Designing a minibinder for an LSD1 subclass zinc finger protein

A tryptophan, the only one in the target sequence, sits midway along the strand at the centre of this binding site. The target is an LSD1 subclass zinc finger protein from Microbacteriaceae, and the binder is an 89-residue minibinder. All structures and binding effects here are computed estimates that would need confirming by experiment.

Target sequence: MTVVDGNALAGVLSEVLGPEPTVTVLCCAGCGSRGSVARTAVYCSAMGTDARCRTCDTVLVTVVEAGSARWISLPGTRATLIPLPEDRG

Starting binder: SLNLSILIIRDGDEIDLKFRVTYDSGRVEELTAKIIKGDKESARRVKRKIRRQFRDEASREARRLVLFMVRNILKKEGQDPLADILKNN

This is the structural model for those sequences.
């Protein structure tokens, strides 16, 4: 089991999730486990960075950067369960 | 619930965005948008496009999430006046 600091993704995720992305709770679409971004298993390569569910190894977040382009995908995360701050509404 | 991916491309003063939303039903919605830094009308156009694309009740959470992410991207780029235009109604 690889335990990697989820802070490696904090800068990228703060771009889309706001200033405290490592305390954001992710819900795995594969097994339903809930956990913070900081407690995910993060794998880095030249191709990109994956954060995976520690229970079932489902890829929860993928970040790929190339030049001026950044792909951020939550392919195994149920995005409606991400806590969103209510902004006047 | 829904799954979301976003492509962010920065080119000078232009920020190009592509969202793909996949719902539990398998339905897919996509939106592309361009925001120009310092140009409030470009932000208004993107807000209108998001509201049109994700206008029904089944898309309400996607609309909220997409608006949230665009606002955060704009704040990261120092574009707080544009981000304020994208606040939820």

The binder's first strand pairs with the target through backbone hydrogen bonds, placing binder Leu7 against target Trp71. Its second helix lies across target Val16, Leu17 and Leu84. Each variant is made from, and compared with, the current lead, meaning the best design so far. Residues belong to the binder unless marked as the target's.

In the Phe68→Tyr variant, the predicted interaction with the target is strengthened. On the second helix, phenylalanine rests against target Leu17, Leu84 and Pro85. Tyrosine keeps that packing and adds a hydrogen bond to the backbone of target Leu17, the likely source of the gain. This becomes the current lead.

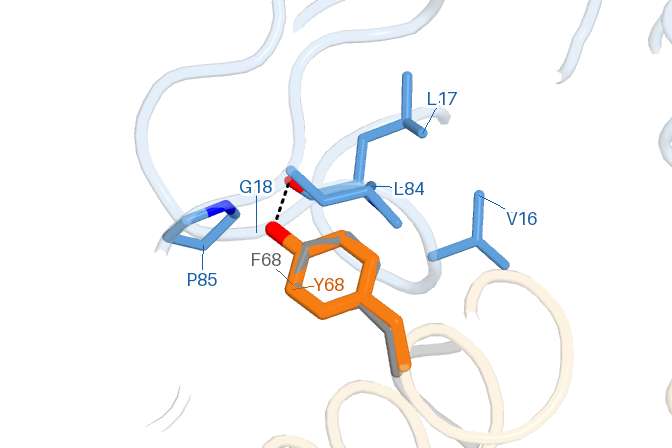
Phe68→Tyr beside target Leu17, Leu84 and Pro85, with the old side chain gray, the new one orange and target residues blue. Each close-up shows one of several predicted models, with close polar atoms joined by dashes; only those that persist from model to model count as bonds in the text.

For Asn72→Leu, predicted affinity is far lower. Asparagine, a turn further along the helix, touches target Val16 and hydrogen-bonds to its backbone. Leucine is similar in size but its side chain cannot make that bond, which may be why no reliable bound arrangement emerges.

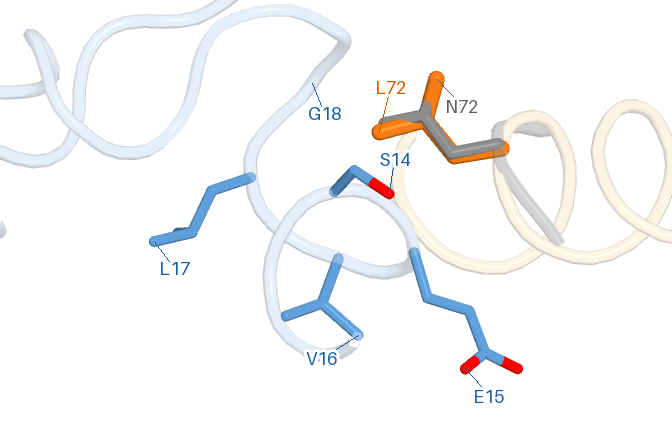
Asn72→Leu near target Glu15, Val16 and Leu17.

Modelling Leu2→Phe + Val28→Ile + Val46→Ala suggests poorer binding. Either residue at position 2, on the first strand, only grazes target Thr77, Arg78 and Ala79. Positions 28 and 46, on the third strand and first helix, make no lasting contact with the target, so the contacts leave the loss unexplained.

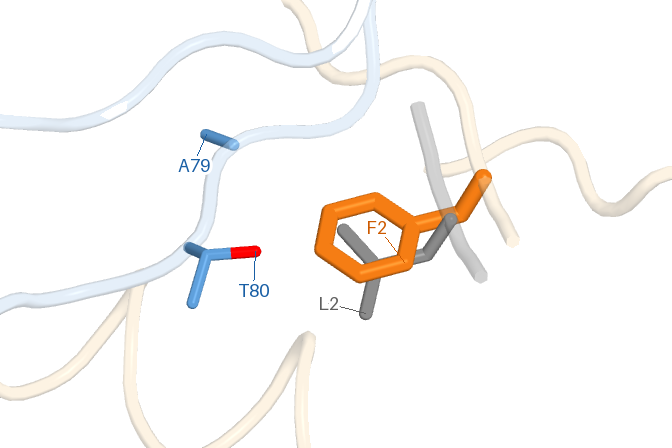
Leu2→Phe beside target Ala79 and Thr80.

Under Ser5→Gln, interaction with the target is expected to be disfavoured. Serine on the first strand fits against target Trp71 and Ser73, whereas glutamine loses the tryptophan contact. A short side chain seems to fit this spot better.

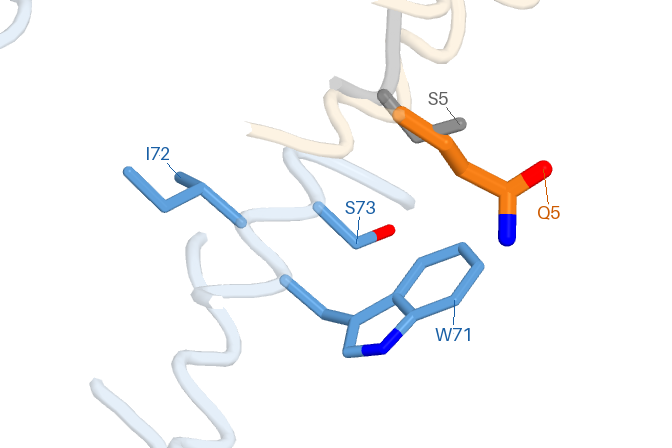
Ser5→Gln opposite target Trp71, Ile72 and Ser73.

The computed outcome of Ser1→Asp + Arg64→Trp + Tyr68→Arg is a less stable complex. At the binder's tip, Asp1 forms a salt bridge with target Arg78, while on the helix Trp64 touches target Leu84 as arginine did. Arg68 hydrogen-bonds to the target backbone at Leu17 and Pro83 but gives up the ring's packing against target Leu17 and Pro85. That loss may outweigh the added polar contacts, though the three effects cannot be separated.

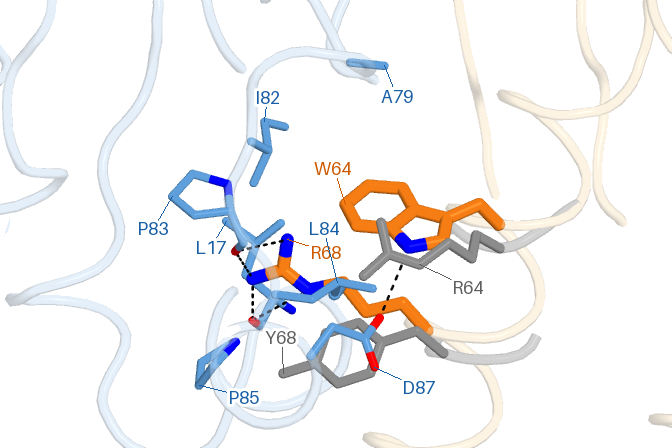
Tyr68→Arg and Arg64→Trp near target Leu17, Pro83, Leu84 and Pro85.

One would expect Leu4→Ser + Ser5→Met + Arg64→Met to bind far more weakly than the current lead. Before the change, Leu4 pairs its backbone with target Leu74, Ser5 meets target Trp71 and Ser73, and Arg64 touches target Leu84. Afterwards the binder cannot be placed with confidence, perhaps because altering two neighbouring strand residues unsettles the pairing.

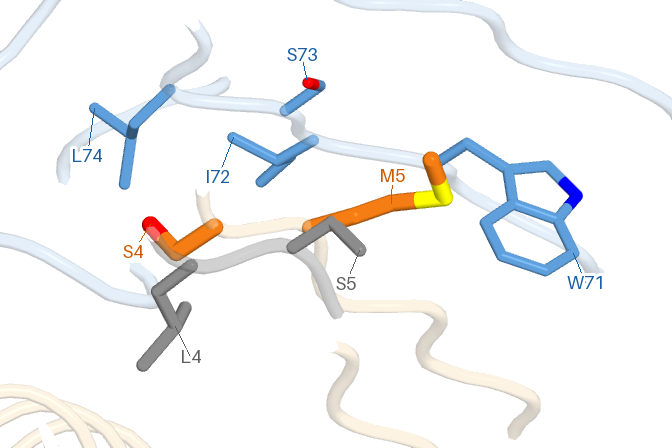
Leu4→Ser and Ser5→Met alongside target Trp71, Ser73 and Leu74.

In the Leu2→Phe + Glu61→Arg + Leu65→Val variant, the modelled interaction is strengthened. Phe2 now lies against target Ala79 and Thr80 and pairs its backbone with the alanine. On the second helix, Glu61 simply touched target Thr80, whereas Arg61 also hydrogen-bonds to the target backbone at Thr80 and Ile82 and forms a salt bridge with target Asp87. Both Arg61 and Val65 reach target Leu84, as Arg64 moves off it. Arginine's long, positive side chain plausibly suits this cluster of oxygen atoms. All three mutations are carried forward.

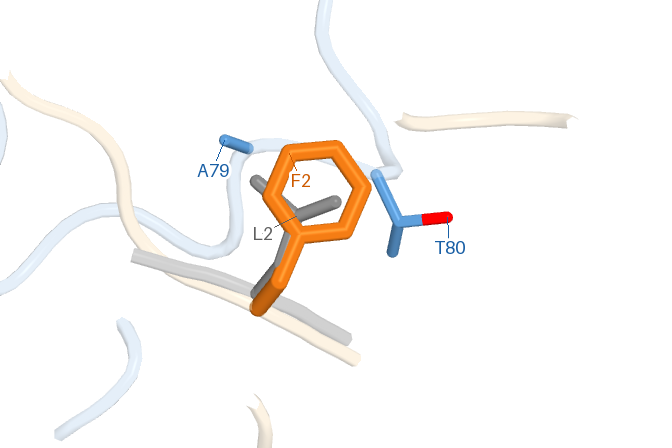
Leu2→Phe with target Ala79 and Thr80.

For Leu7→Ile + Arg64→Tyr + Met69→Ile, computed affinity is much lower. Ile7 still meets target Trp71, Ile69 on the helix still meets target Val16, and Tyr64 finds target Ile82. However, Arg61 loses both hydrogen bonds to the target backbone, and Ile6 loses its packing against target Ile72. The harm may therefore be indirect.

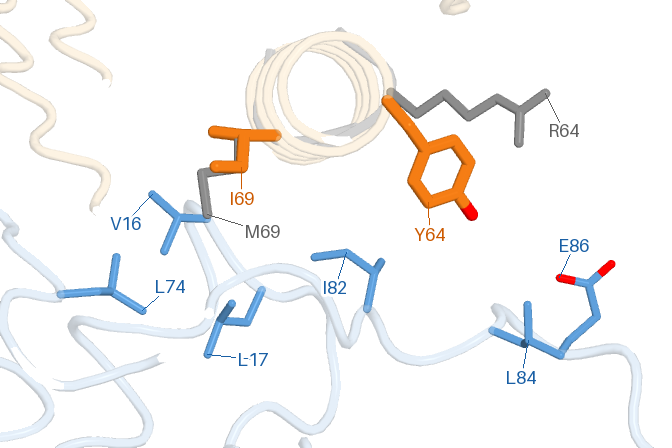
Met69→Ile and Arg64→Tyr near target Val16, Ile82 and Leu84.

Modelling Phe2→Leu + Arg61→Glu + Val70→Thr suggests far poorer binding. Leu2 touches target Ala79 without the backbone bond, and Glu61 merely brushes target Thr80, losing arginine's whole network. Helix position 70 has no persistent target contact either way, so the two reversions are the likelier cause.

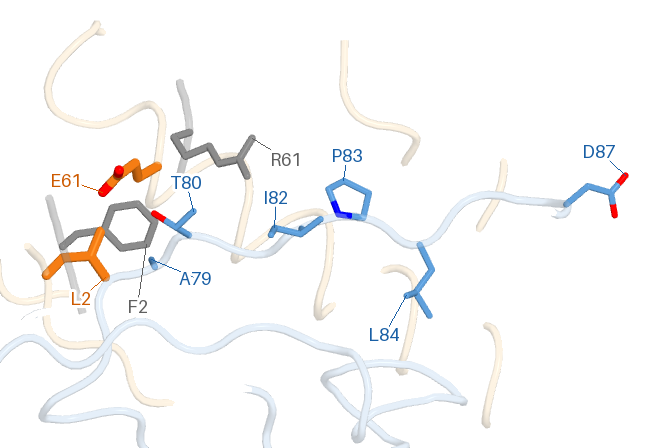
Arg61→Glu and Phe2→Leu near target Ala79, Thr80, Ile82 and Asp87.

Under Ile6→Tyr + Ile9→Tyr, interaction is predicted to be strongly disfavoured. On the first strand, Ile6 nestles against target Val16 and Ile72, pairing its backbone with the latter, and Ile9 touches target Ala69. With the tyrosines, no convincing complex forms. One or both rings may be too bulky for the strands to meet.

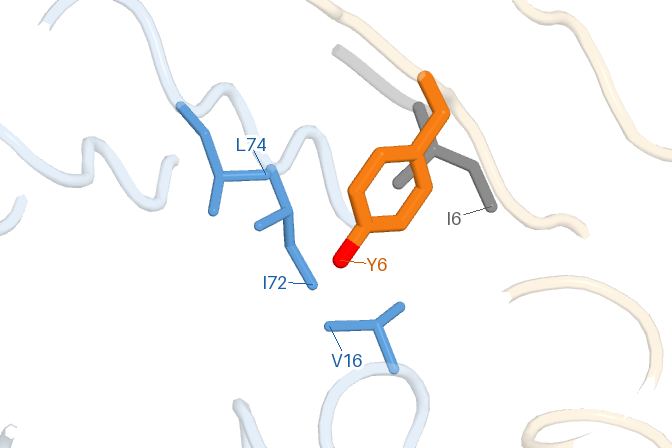
Ile6→Tyr among target Val16, Ile72 and Leu74.

The predicted outcome of Arg61→Leu is a greatly destabilized complex. Leucine stays against target Thr80 but loses the hydrogen bonds, the salt bridge to target Asp87 and the contact with target Leu84. This single mutation isolates the value of Arg61, and it suggests that a simple hydrophobic contact cannot replace arginine's reach and polar tip.

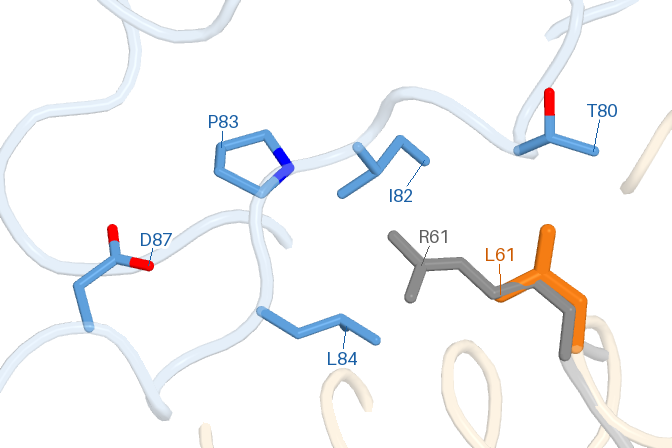
Arg61→Leu beside target Thr80, Ile82, Leu84 and Asp87.

One would expect Ser1→Asp + Ala33→Leu + Val46→Ala to bind about as tightly as the current lead, which stays in place. Where serine hardly reached the target, Asp1 makes a salt bridge with target Arg78 and a hydrogen bond to target Thr80. Positions 33, on the third strand, and 46 stay out of the interface, and Ile6 slips off target Val16. The new polar contacts bring no evident net gain.

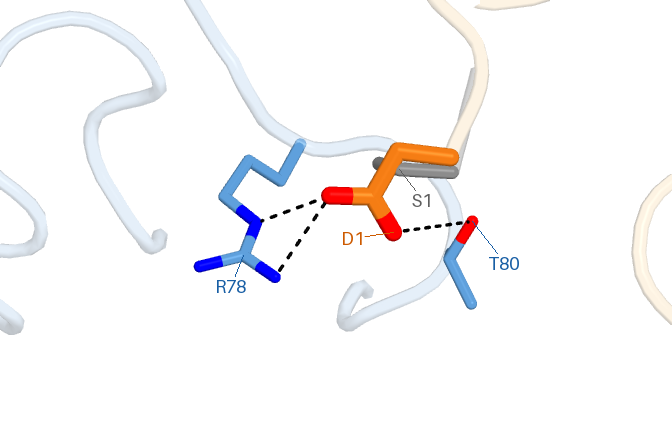
Ser1→Asp near target Arg78 and Thr80.

In the Ile8→Glu + Ile73→Arg variant, the computed interaction is severely weakened. Both isoleucines, one on the strand and one on the helix, lie against target Glu15. Their replacements keep the backbone bonds, and Arg73 forms a salt bridge with that glutamate, but Glu8 brings a like charge close to it and Arg10 loses its own bridge to it. Ile9 also leaves target Ala69. Charge repulsion probably contributes.

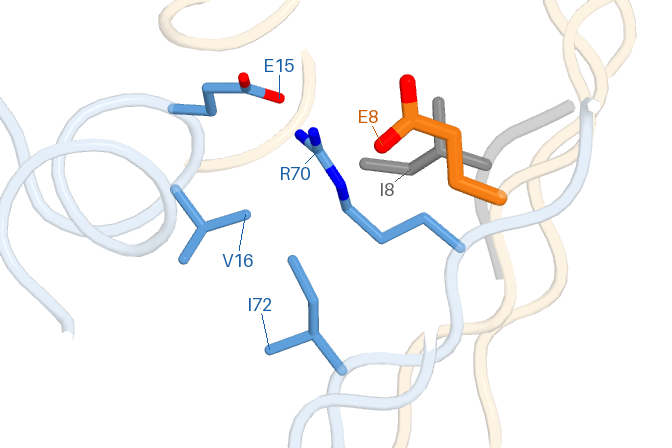
Ile8→Glu beside target Glu15, Val16 and Arg70.

For Asn3→Ile + Ile6→Met, predicted affinity is similar, and neither mutation is kept. On the first strand, Ile3 gives up asparagine's hydrogen bond to the backbone of target Pro75, while Phe2 gains a backbone bond to target Thr80. Met6 reproduces isoleucine's contacts with target Val16 and Ile72, so a flexible hydrophobic chain appears acceptable there.

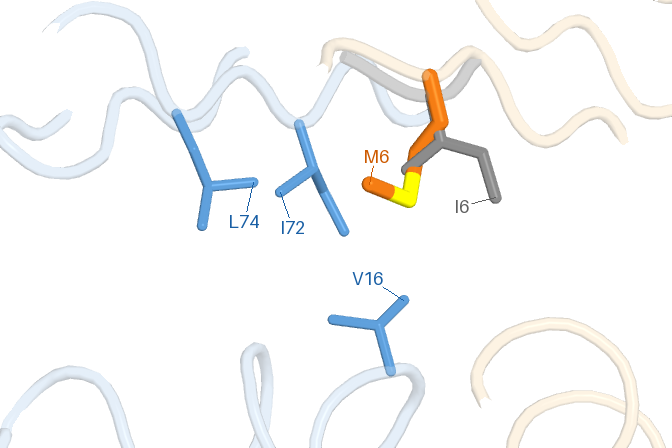
Ile6→Met among target Val16, Ile72 and Leu74.

Modelling Leu7→Val + Arg61→Leu suggests much poorer binding. Valine maintains the contact with target Trp71, but Leu61 again retains only its packing against target Thr80. Since Arg61→Leu alone causes a large predicted loss, this variant says little about Val7.

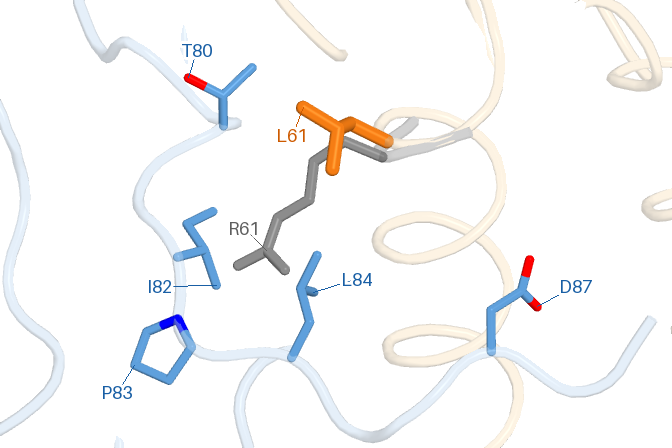
Arg61→Leu with target Thr80, Ile82, Leu84 and Asp87.

Under Leu4→Ile + Gln79→Leu, interaction with the target is expected to be favoured. Ile4 keeps the backbone pairing and packing with target Leu74 and also reaches target Ala79. Binder position 79, in a loop, has no stable target contact. Elsewhere, Ser1 gains a hydrogen bond to target Thr80, while some packing against target Glu15 and Val16 is lost. Isoleucine branches near the backbone and suits strands, making it a plausible but unisolated cause. Both mutations join the current lead.

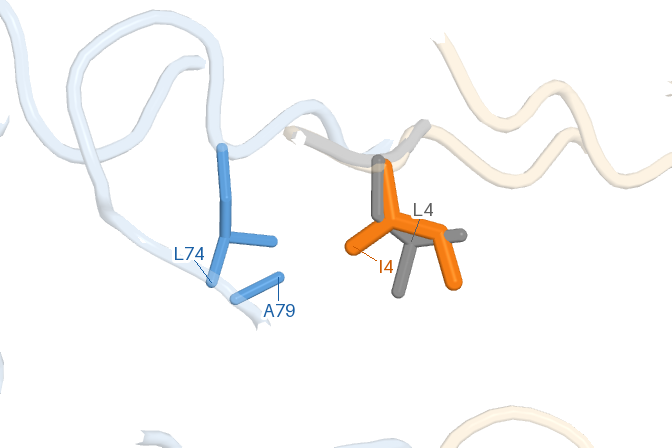
Leu4→Ile beside target Leu74 and Ala79.

The modelled outcome of Phe2→Glu + Leu7→Val + Val65→Ser is a far less stable complex. Glu2 still touches target Ala79 but loses its backbone bonds and the packing against target Thr80. Ser65 trades contact with target Leu84 for a hydrogen bond to the backbone of target Ala79. Val7 stays on target Trp71, while Ile4 loses its packing against target Leu74. Polar replacements seem poorly matched to this largely hydrophobic patch.

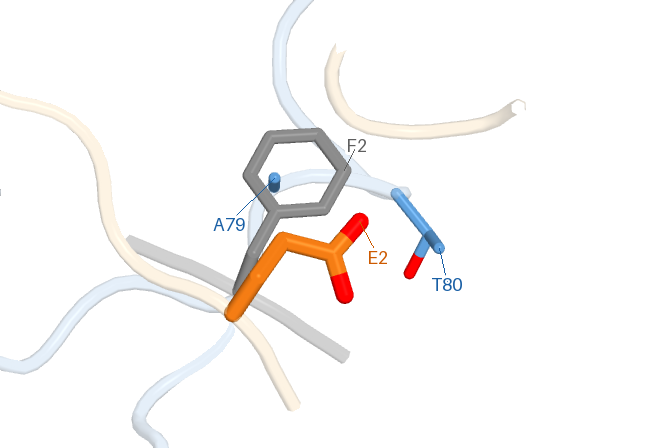
Phe2→Glu beside target Ala79 and Thr80.

One would expect Ser1→Asp alone to bind more weakly than the current lead. Aspartate keeps serine's hydrogen bond to target Thr80 and adds packing and a salt bridge with target Arg78, so the contacts do not explain the decline. In general, a salt bridge at a mobile chain end may not repay the cost of shedding water.

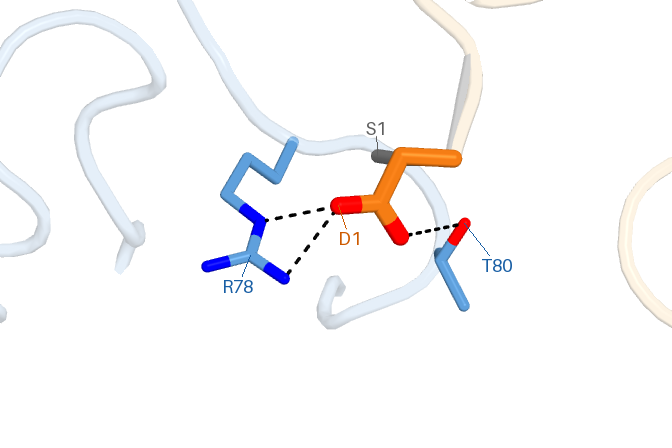
Ser1→Asp with target Arg78 and Thr80.

In the Ile4→Leu + Tyr68→Leu variant, the predicted interaction is greatly weakened. Leu4 retains its backbone pairing but no longer presses against target Leu74 or Ala79. Leu68 holds on to target Leu84 but loses target Leu17 and Pro85, including the hydrogen bond, and Lys76 loses its bond to target Ser14. Poorer packing at both mutated positions probably contributes.

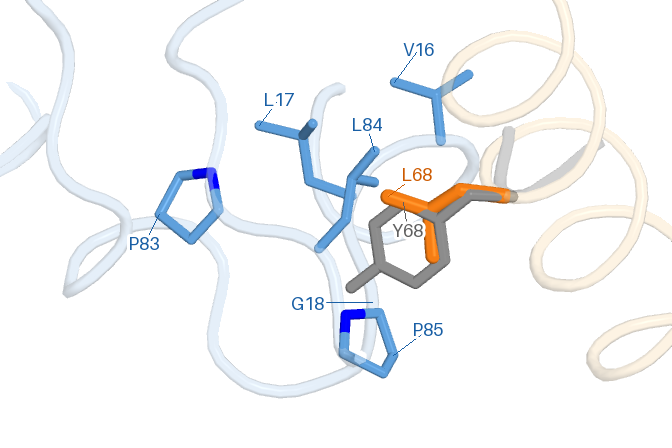
Tyr68→Leu near target Leu17, Leu84 and Pro85.

The best design overall carries Leu2→Phe + Leu4→Ile + Glu61→Arg + Leu65→Val + Phe68→Tyr + Gln79→Leu. It is predicted to bind far better than the starting binder, and its interface is modelled with confidence.

Final binder: SFNISILIIRDGDEIDLKFRVTYDSGRVEELTAKIIKGDKESARRVKRKIRRQFRDEASRRARRVVLYMVRNILKKEGLDPLADILKNN

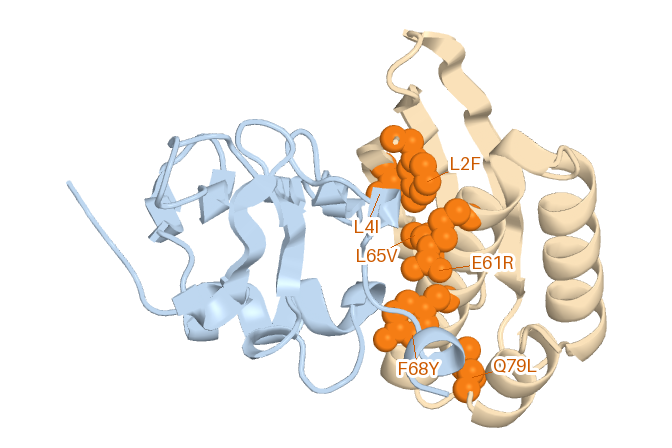
The whole final complex, with the target pale blue, the binder pale orange and side chains that differ from the start as orange spheres.

For this target, the predictions favour a binder strand that pairs through the backbone at positions 2, 4, 6, 8 and 10. Its side chains are largely hydrophobic: phenylalanine at 2, isoleucine at 4 and 8, and isoleucine or perhaps methionine at 6. A small serine at 5 and leucine at 7 meet target Trp71, and Arg10 complements target Glu15.

On the helix, they favour side chains that both pack and hydrogen-bond to the target backbone: arginine at 61, which also reaches target Asp87, tyrosine at 68 and asparagine at 72, supported by a hydrophobic valine at 65. They argue against leucine at 61 or 72 and glutamine at 5, and show no benefit from aspartate at 1. With less certainty, because these mutations came in groups, they also argue against losing the ring at 68, placing bulky rings at 6 and 9, or putting acidic residues at 2, 8 or 61.